The target was small ribosomal subunit protein uS8 from the Parcubacteria group, with this sequence: MTDPIRDMFTRIRNAQAVSKKTVTLPFSKFKWQILKVLKDEHYVEEFIRRGRKNKKFIEVVLGYDEESRPRISSIEPMSKQSRRMYWGVADMRPARSGMGIYVVSTSKGVMSSYVAKKMNVGGEVICEIW

The starting binder was this nanobody, numbered sequentially along its chain: QVQLVESGGGLVQAGGSLRLSCAASGASYTFLVMTWFRQAPGKEREFVAAVYENPEVTTYLPSVKGRFTISRDNAKNTVYLQMSSLKPEDTAVYYCGGRAINIRKPSSVRNYWGQGTQVTVSS

In silico complex, binder last:
Amino acid sequence: MTDPIRDMFTRIRNAQAVSKKTVTLPFSKFKWQILKVLKDEHYVEEFIRRGRKNKKFIEVVLGYDEESRPRISSIEPMSKQSRRMYWGVADMRPARSGMGIYVVSTSKGVMSSYVAKKMNVGGEVICEIW
Amino acid sequence: QVQLVESGGGLVQAGGSLRLSCAASGASYTFLVMTWFRQAPGKEREFVAAVYENPEVTTYLPSVKGRFTISRDNAKNTVYLQMSSLKPEDTAVYYCGGRAINIRKPSSVRNYWGQGTQVTVSS
Repeated sequence: MTDPIRDMFTRIRNAQAVSKKTVTLPFSKFKWQILKVLKDEHYVEEFIRRGRKNKKFIEVVLGYDEESRPRISSIEPMSKQSRRMYWGVADMRPARSGMGIYVVSTSKGVMSSYVAKKMNVGGEVICEIW
Repeated sequence: QVQLVESGGGLVQAGGSLRLSCAASGASYTFLVMTWFRQAPGKEREFVAAVYENPEVTTYLPSVKGRFTISRDNAKNTVYLQMSSLKPEDTAVYYCGGRAINIRKPSSVRNYWGQGTQVTVSS
């Protein structure tokens, strides 16, 4: 993987497919910001910084419902290295016919498309989650 | 379990109005967002409008903005779509959806879909 964010999504999808409780990722501030959105939107249970000062990683505690089904049904990258996807405020909308979110990187931080619309900011659309 | 049941569809003349309702059953759930979407024959399902926990936060498909109003009654777990100035292009099956969290088990979040209600706008 040459895209660390797409690698994170793949690791999360793979871990859920085999019902793992956690998945470990190399740390980055951008990944941390994305994971905060996912936790705030109840897609993941928790995320924790681990490791040493010179080698840090993130332990993500995955979310499952009471029937052991993954809380994330789909997580799809929107912005690709070959083509970045940017939205203005007017483009912000719920995902998957209104039941999910887009994660957007804006000048005011990484946030859900709902929050970006409230804050009247546009940004790069990172992924669709539902 | 949560069920979403739509009502209020029907046949209406162009320029007319309809009010769709979607009642959510299930005392143990809080909806983070409730949504209307629609699907016309031969077309993909299309987002129409959404309302979040704060009823003042809404989002609309551009082509219906100003004509449709979404609202919700949190006490009744019911969402409404007031449709005005209807056009033949609005003809579709309208579906209610929602993303809900279980109050007793906050780690349990689910997406729910209704079965749809037909709206037909005659020219």

All the structures and binding outcomes here were predicted by computation, and none was measured.

The first candidate, Leu32Phe+Ser107Arg, was predicted to bind about as well as the starting design, our initial baseline. Originally, the binder's Leu32 in CDR1 rested against target His42, and the backbone of its Ser107 in CDR3 hydrogen-bonded to target Arg71. The variant could not be placed reliably, so its contacts offered no explanation, and neither mutation was kept.

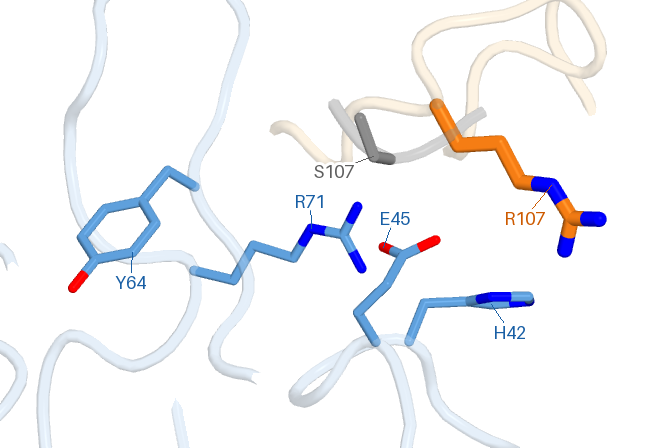
Ser107Arg is shown with the old side chain in gray, the new one in orange, and target His42, Glu45, Tyr64 and Arg71 in blue. Dashes in these pictures mark polar contacts in a single prediction; the text follows the consensus of the predictions, so the two can differ.

Binding was next evaluated for Ala50Thr, which greatly helped predicted affinity. The CDR2 alanine had leaned on target Pro94, whereas threonine hydrogen-bonded to the backbone of target Gly98. Nearby, binder Tyr52 gained a hydrogen bond to the backbone of target Gly100, and binder Pro55 met target Val115 and Lys118. A small hydroxyl-bearing side chain probably helped seat CDR2 against this target loop. This became the baseline.

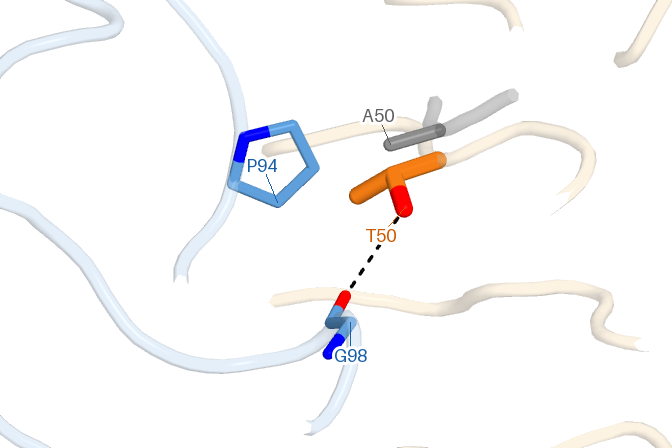
Ala50Thr is shown beside target Pro94 and Gly98.

The model said Arg99Ile+Arg110Asn severely weakened the interface, so the baseline stood. In CDR3, Arg99 had hydrogen-bonded to the backbone of target Glu41 and His42 and lain against Tyr43, while binder Arg110 had formed a salt bridge with target Asp65. No dependable binding arrangement emerged without them. The shorter, uncharged replacements presumably could not do the same jobs, though their effects were not separated.

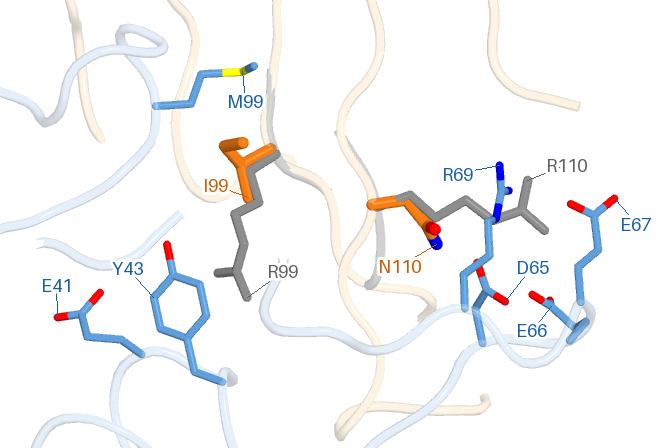
Arg99Ile+Arg110Asn is laid onto the earlier design's pose, near target Glu41, Tyr43, Asp65 and Glu67.

With Thr50His+Asn111Arg, the binder was expected to grip far more loosely than the baseline, and the pair was dropped. Binder Thr50 had bonded to the backbone of target Gly98, and binder Asn111 had touched target Met99. Both replacements were bulkier and might have crowded that loop, but the variant's position was too uncertain to tell.

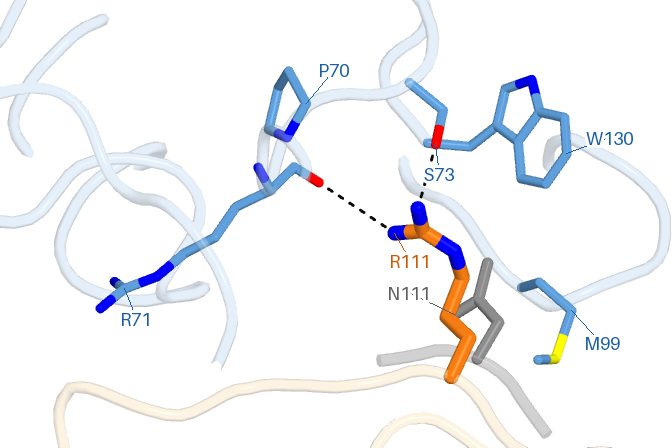
Asn111Arg appears with target Pro70, Arg71, Met99 and Trp130.

The Val109Ser variant was predicted to bind much less avidly than the baseline and was set aside. This CDR3 valine had nestled against target Arg71, while serine only grazed Arg71 and His42. Binder Thr50 and Tyr52 also lost their hydrogen bonds to the target backbone, although binder Arg99 gained a salt bridge to target Glu41. Valine's nonpolar bulk seemed to steady the interface well beyond its own site.

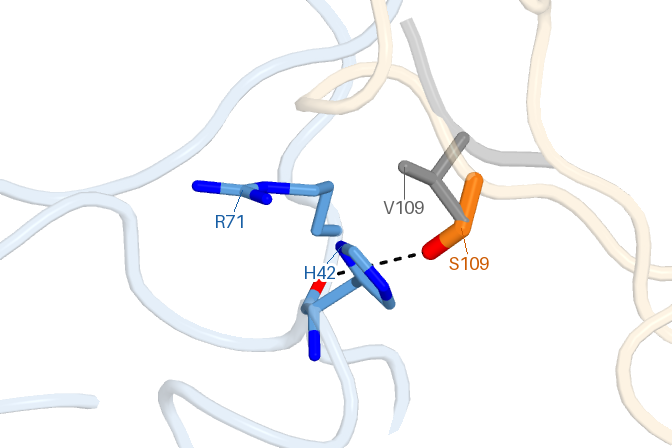
Val109Ser is shown next to target His42 and Arg71.

Evaluation then turned to Arg110Tyr, which badly hurt predicted binding and was not kept. The binder's arginine had paired with target Asp65, despite lying near the positive charge of target Arg69. The tyrosine variant gave no trustworthy placement. Because this mutation came alone, it suggested that a positive charge mattered here, consistent with the earlier loss involving asparagine.

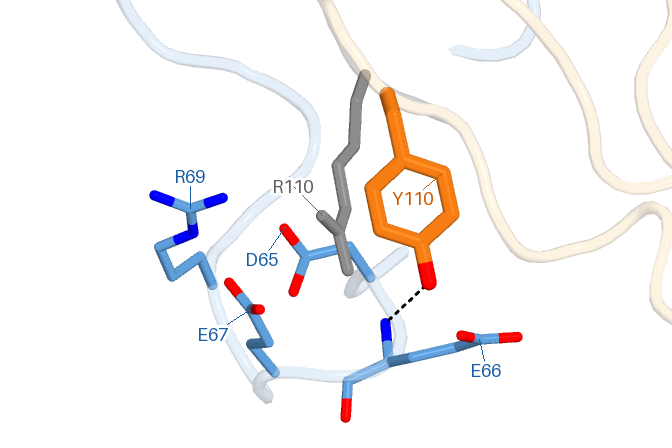
Arg110Tyr appears with target Asp65, Glu66, Glu67 and Arg69.

According to the model, Tyr52Arg+Ser108Thr strengthened the interface, and both mutations entered the baseline. In CDR2, Arg52 preserved tyrosine's contacts with target Tyr114 and the Gly100 backbone, and gave up those with Pro94 and Ile101. It added a salt bridge to target Glu41 and a hydrogen bond to the target's Gly98 backbone. In CDR3, Thr108 stayed against target Asp65 but lost serine's hydrogen bond to Glu66. Arginine's reach and charge offered a plausible explanation, though this pair alone could not establish it.

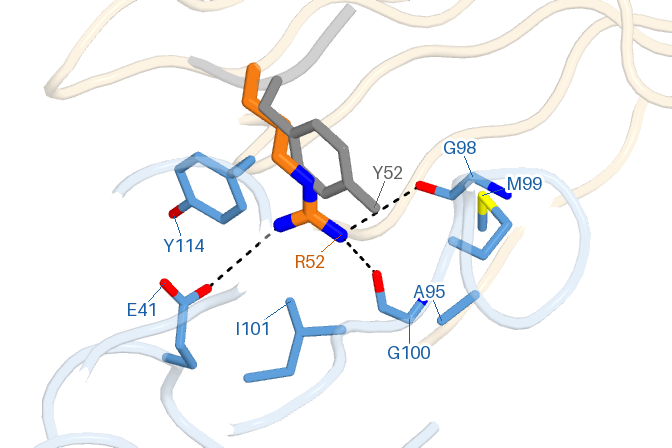
Tyr52Arg is shown among target Glu41, Gly98, Gly100 and Tyr114.

Once Gly98Ala+Asn102Arg was made in CDR3, the binder was expected to hold on about as tightly as the baseline. Before and after, binder position 98 only brushed target Met99, and position 102 only brushed target Glu66. Putting arginine near an acidic residue had not been enough to create a salt bridge, and the baseline was unchanged.

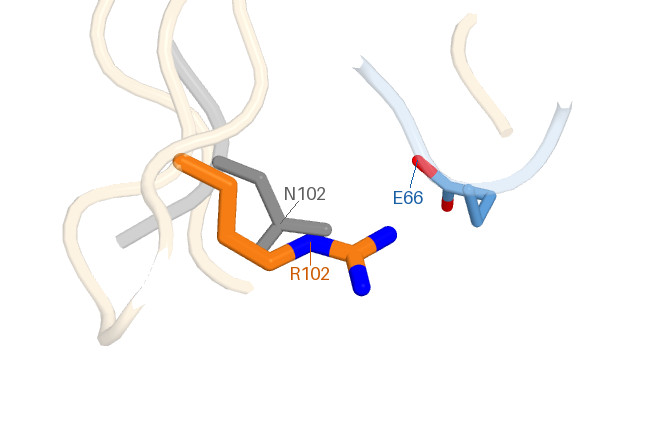
Asn102Arg is shown near target Glu66.

The Ser107Arg+Val109Trp variant was predicted to bind far less avidly than the baseline and was discarded. Binder Arg107 replaced a hydrogen bond to target Glu45 with a salt bridge, but lost the backbone bond to target Arg71 and brought a like charge close to it. Binder Trp109 still touched target Arg71 but traded His42 for Tyr43, and binder Arg99 lost its bond to the target's Glu41 backbone. Repulsion, excess bulk or both could have been responsible.

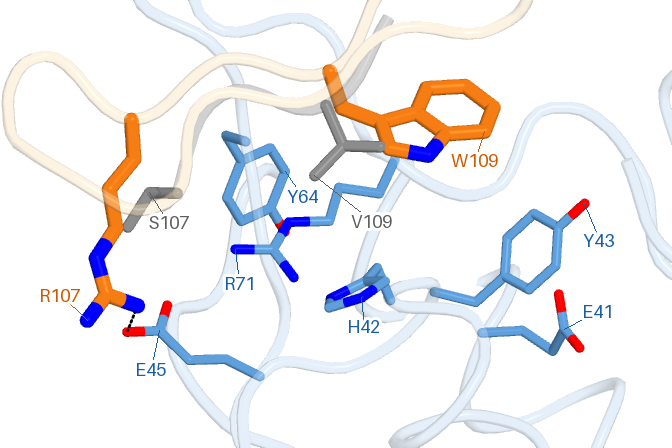
Ser107Arg+Val109Trp appears with target His42, Tyr43, Glu45 and Arg71.

Binding was computed for Arg52Val, which hurt it, so arginine stayed. Valine still touched target Tyr114, but its short hydrocarbon side chain offered neither the salt bridge to target Glu41 nor the hydrogen bonds to the target backbone at Gly98 and Gly100. This suggested that binder position 52 contributed through polar interactions as well as packing.

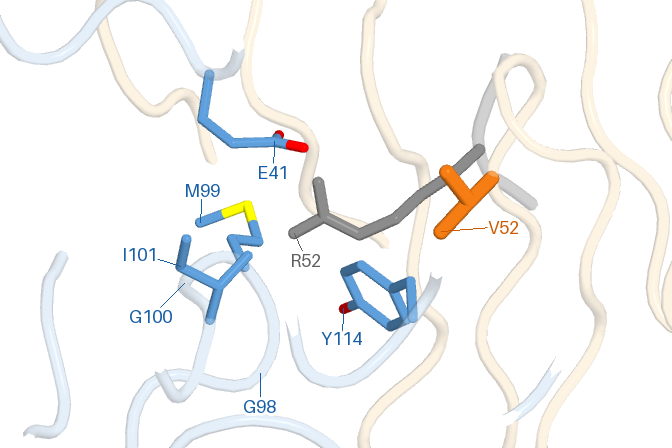
Arg52Val is shown with target Glu41, Gly98, Gly100 and Tyr114.

The model indicated that Thr58Asn+Val109Met weakened the interface, and neither mutation was retained. Position 58 in CDR2 made no lasting target contact in either form. Binder Met109 kept valine's contacts with target His42 and Arg71 and added Tyr43, yet binder Arg99 exchanged its bonds to the target's Glu41 and His42 backbone for one to Tyr43. Like tryptophan, methionine may have disturbed that arginine by taking up more room.

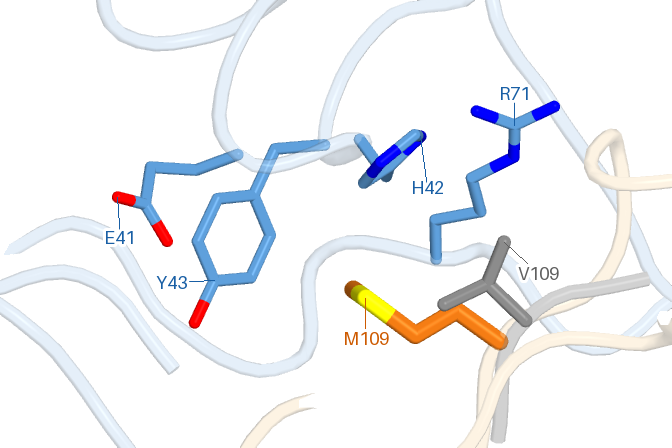
Val109Met appears beside target Glu41, His42, Tyr43 and Arg71.

With Arg52His+Thr108Lys in place, the predicted grip was much looser than that of the baseline, which stood. Binder His52 kept contact with target Tyr114 but, like valine, lacked the Glu41 salt bridge and the backbone hydrogen bonds. Binder position 108 shifted from target Asp65 to Glu66, without forming a salt bridge. Losing arginine probably contributed, but the lysine's share remained unknown.

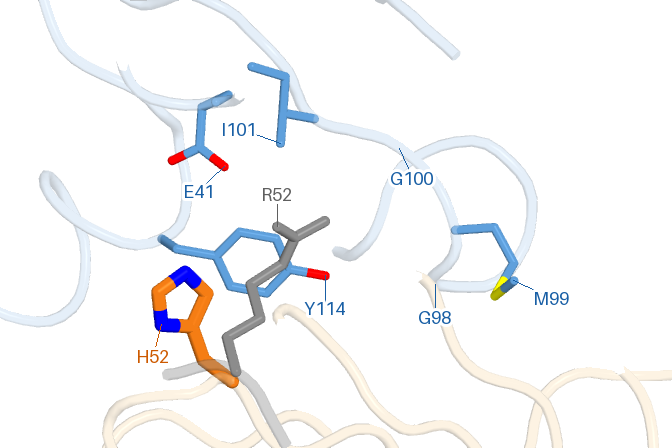
Arg52His is shown among target Glu41, Gly98, Gly100 and Tyr114.

The Asn54Thr variant was expected to bind about as well as the baseline and was not adopted. Neither side chain at this CDR2 position engaged the target consistently, so exchanging one small polar residue for another apparently mattered little.

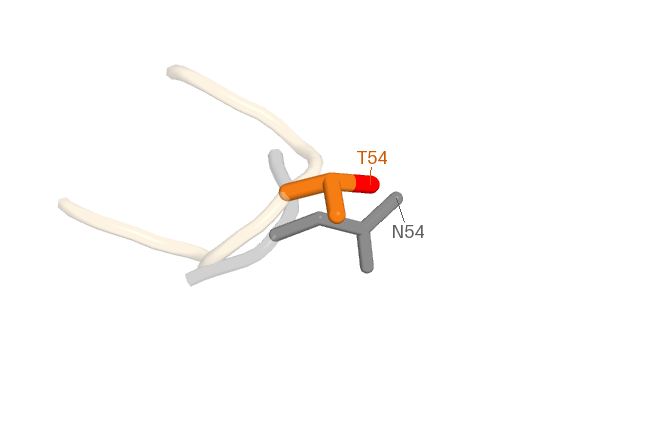
Asn54Thr is shown with no target residue close enough to draw.

Next came Glu53Val+Gly98Ser, which neither helped nor hurt predicted binding, leaving the baseline as it was. Binder position 53 in CDR2 still only skimmed target Tyr114, as binder position 98 did target Met99. Both seemed too lightly engaged for a lost charge or an added hydroxyl to register.

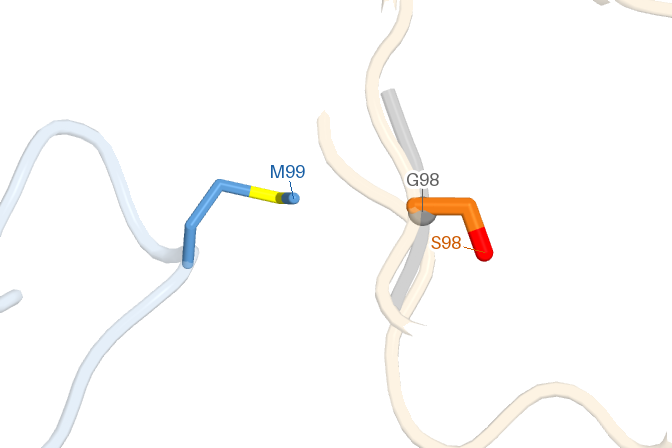
The binder's Gly98Ser appears beside target Met99.

The model said Thr50Ala+Thr59Met strengthened the interface, and this candidate became the baseline. In CDR2, Thr59 had scarcely reached target Lys117, whereas methionine spread across target Met92, Arg93, Pro94, Tyr114 and Lys117. Its flexible, nonpolar chain probably suited the rings and the long hydrocarbon stretches of those side chains.

By then, binder Thr50 was only grazing target Gly98, and the restored alanine touched target Tyr114. Threonine's earlier hydrogen bond had already faded, which might explain why a once valuable mutation could be undone.

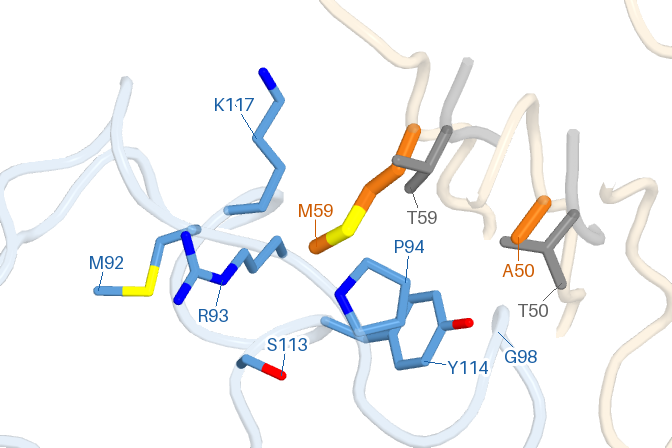
Thr50Ala+Thr59Met is shown with target Met92, Arg93, Pro94, Gly98, Tyr114 and Lys117.

After Met59Thr+Ser107Arg, the binder was expected to grip more loosely than the baseline, and the pair was rejected. Binder Thr59 made only glancing contact with target Tyr114 and Lys117, and binder Pro55 came away from target Val115 and Lys118. Binder Arg107 again gained a salt bridge to target Glu45 while losing the backbone bond to Arg71. The result fitted a role for methionine's packing, without isolating it.

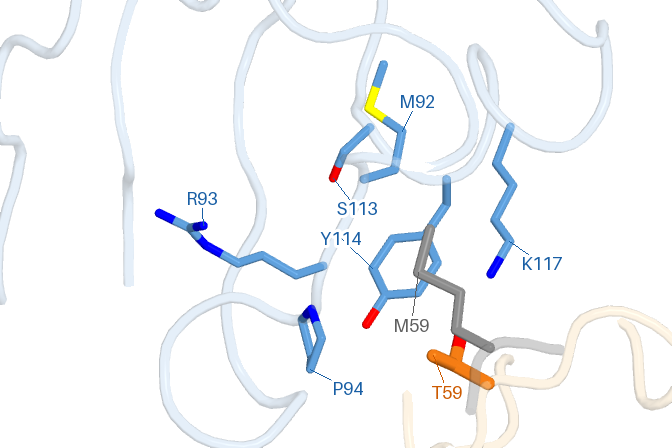
Met59Thr appears with target Met92, Arg93, Pro94, Tyr114 and Lys117.

The Met59Ile variant was predicted to bind about as avidly as the baseline, so methionine remained. Isoleucine missed target Met92 but still covered Arg93, Pro94, Tyr114 and Lys117. This patch of the target therefore appeared to accept either of these sizeable hydrophobic side chains.

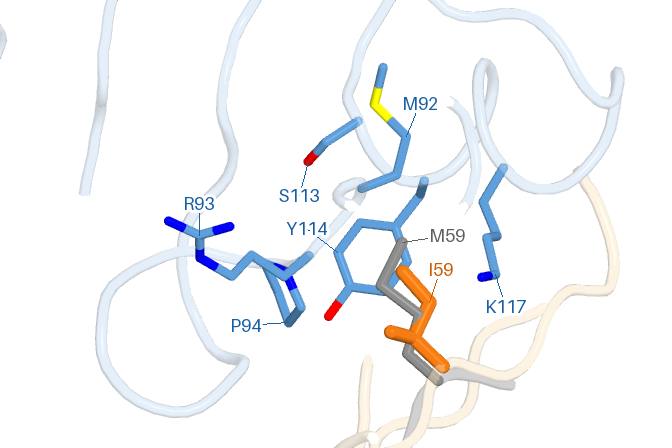
Met59Ile is shown near target Met92, Arg93, Pro94, Tyr114 and Lys117.

Binding was evaluated for Leu32Asn, which lowered predicted affinity and was not carried forward. The CDR1 leucine had rested on target His42, while asparagine instead hydrogen-bonded to target Glu41. Binder Lys105 also lost a salt bridge to target Glu66. The new hydrogen bond, which had to compete with water, probably did not make up for the lost contacts.

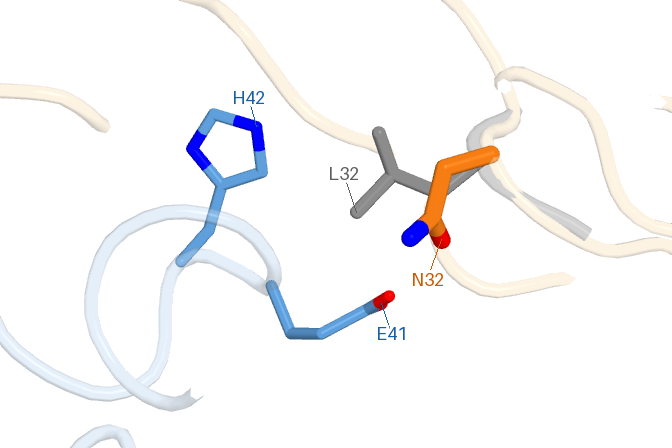
Leu32Asn appears beside target Glu41 and His42.

The best design overall carried Tyr52Arg+Thr59Met+Ser108Thr, with position 50 back at alanine. Its interface was modelled with confidence, and it was predicted to bind far better than the starting nanobody. Its sequence was: QVQLVESGGGLVQAGGSLRLSCAASGASYTFLVMTWFRQAPGKEREFVAAVRENPEVTMYLPSVKGRFTISRDNAKNTVYLQMSSLKPEDTAVYYCGGRAINIRKPSTVRNYWGQGTQVTVSS

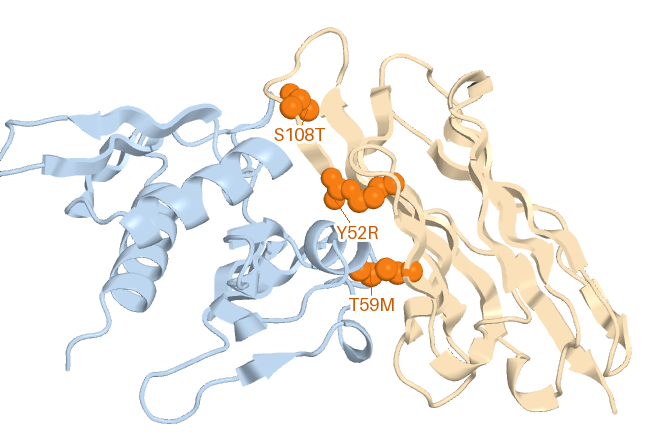
The final complex is shown with the target in pale blue, the binder in pale orange, and the side chains that differ from the start as orange spheres.

So what did this target want from a binder? In CDR2, the predictions favored arginine at 52, lying against target Tyr114 and reaching Glu41, together with methionine or isoleucine at 59 to cover the target surface around Pro94, Tyr114 and Lys117. They favored a small residue at binder position 50, with threonine's advantage apparently depending on its neighbors. In CDR1, leucine at 32 against target His42 fared better than polar asparagine.

In CDR3, the predictions favored a compact, nonpolar valine at 109 against target His42 and Arg71, and arginine at 110 facing target Asp65 and Glu67. They also supported keeping binder Arg99 on the target's Glu41 and His42 backbone, Thr108 on target Asp65 and Asn111 on target Met99, although those positions were changed only in pairs.

The predictions argued against removing the charge at binder positions 52 or 110 and against serine at 109. Less directly, they also argued against larger residues at 50 or 109. Candidates that altered only the lightly engaged binder positions 53, 54, 98 and 102 offered no advantage, and a new salt bridge or hydrogen bond was no guarantee of better predicted binding when established contacts were lost along the way.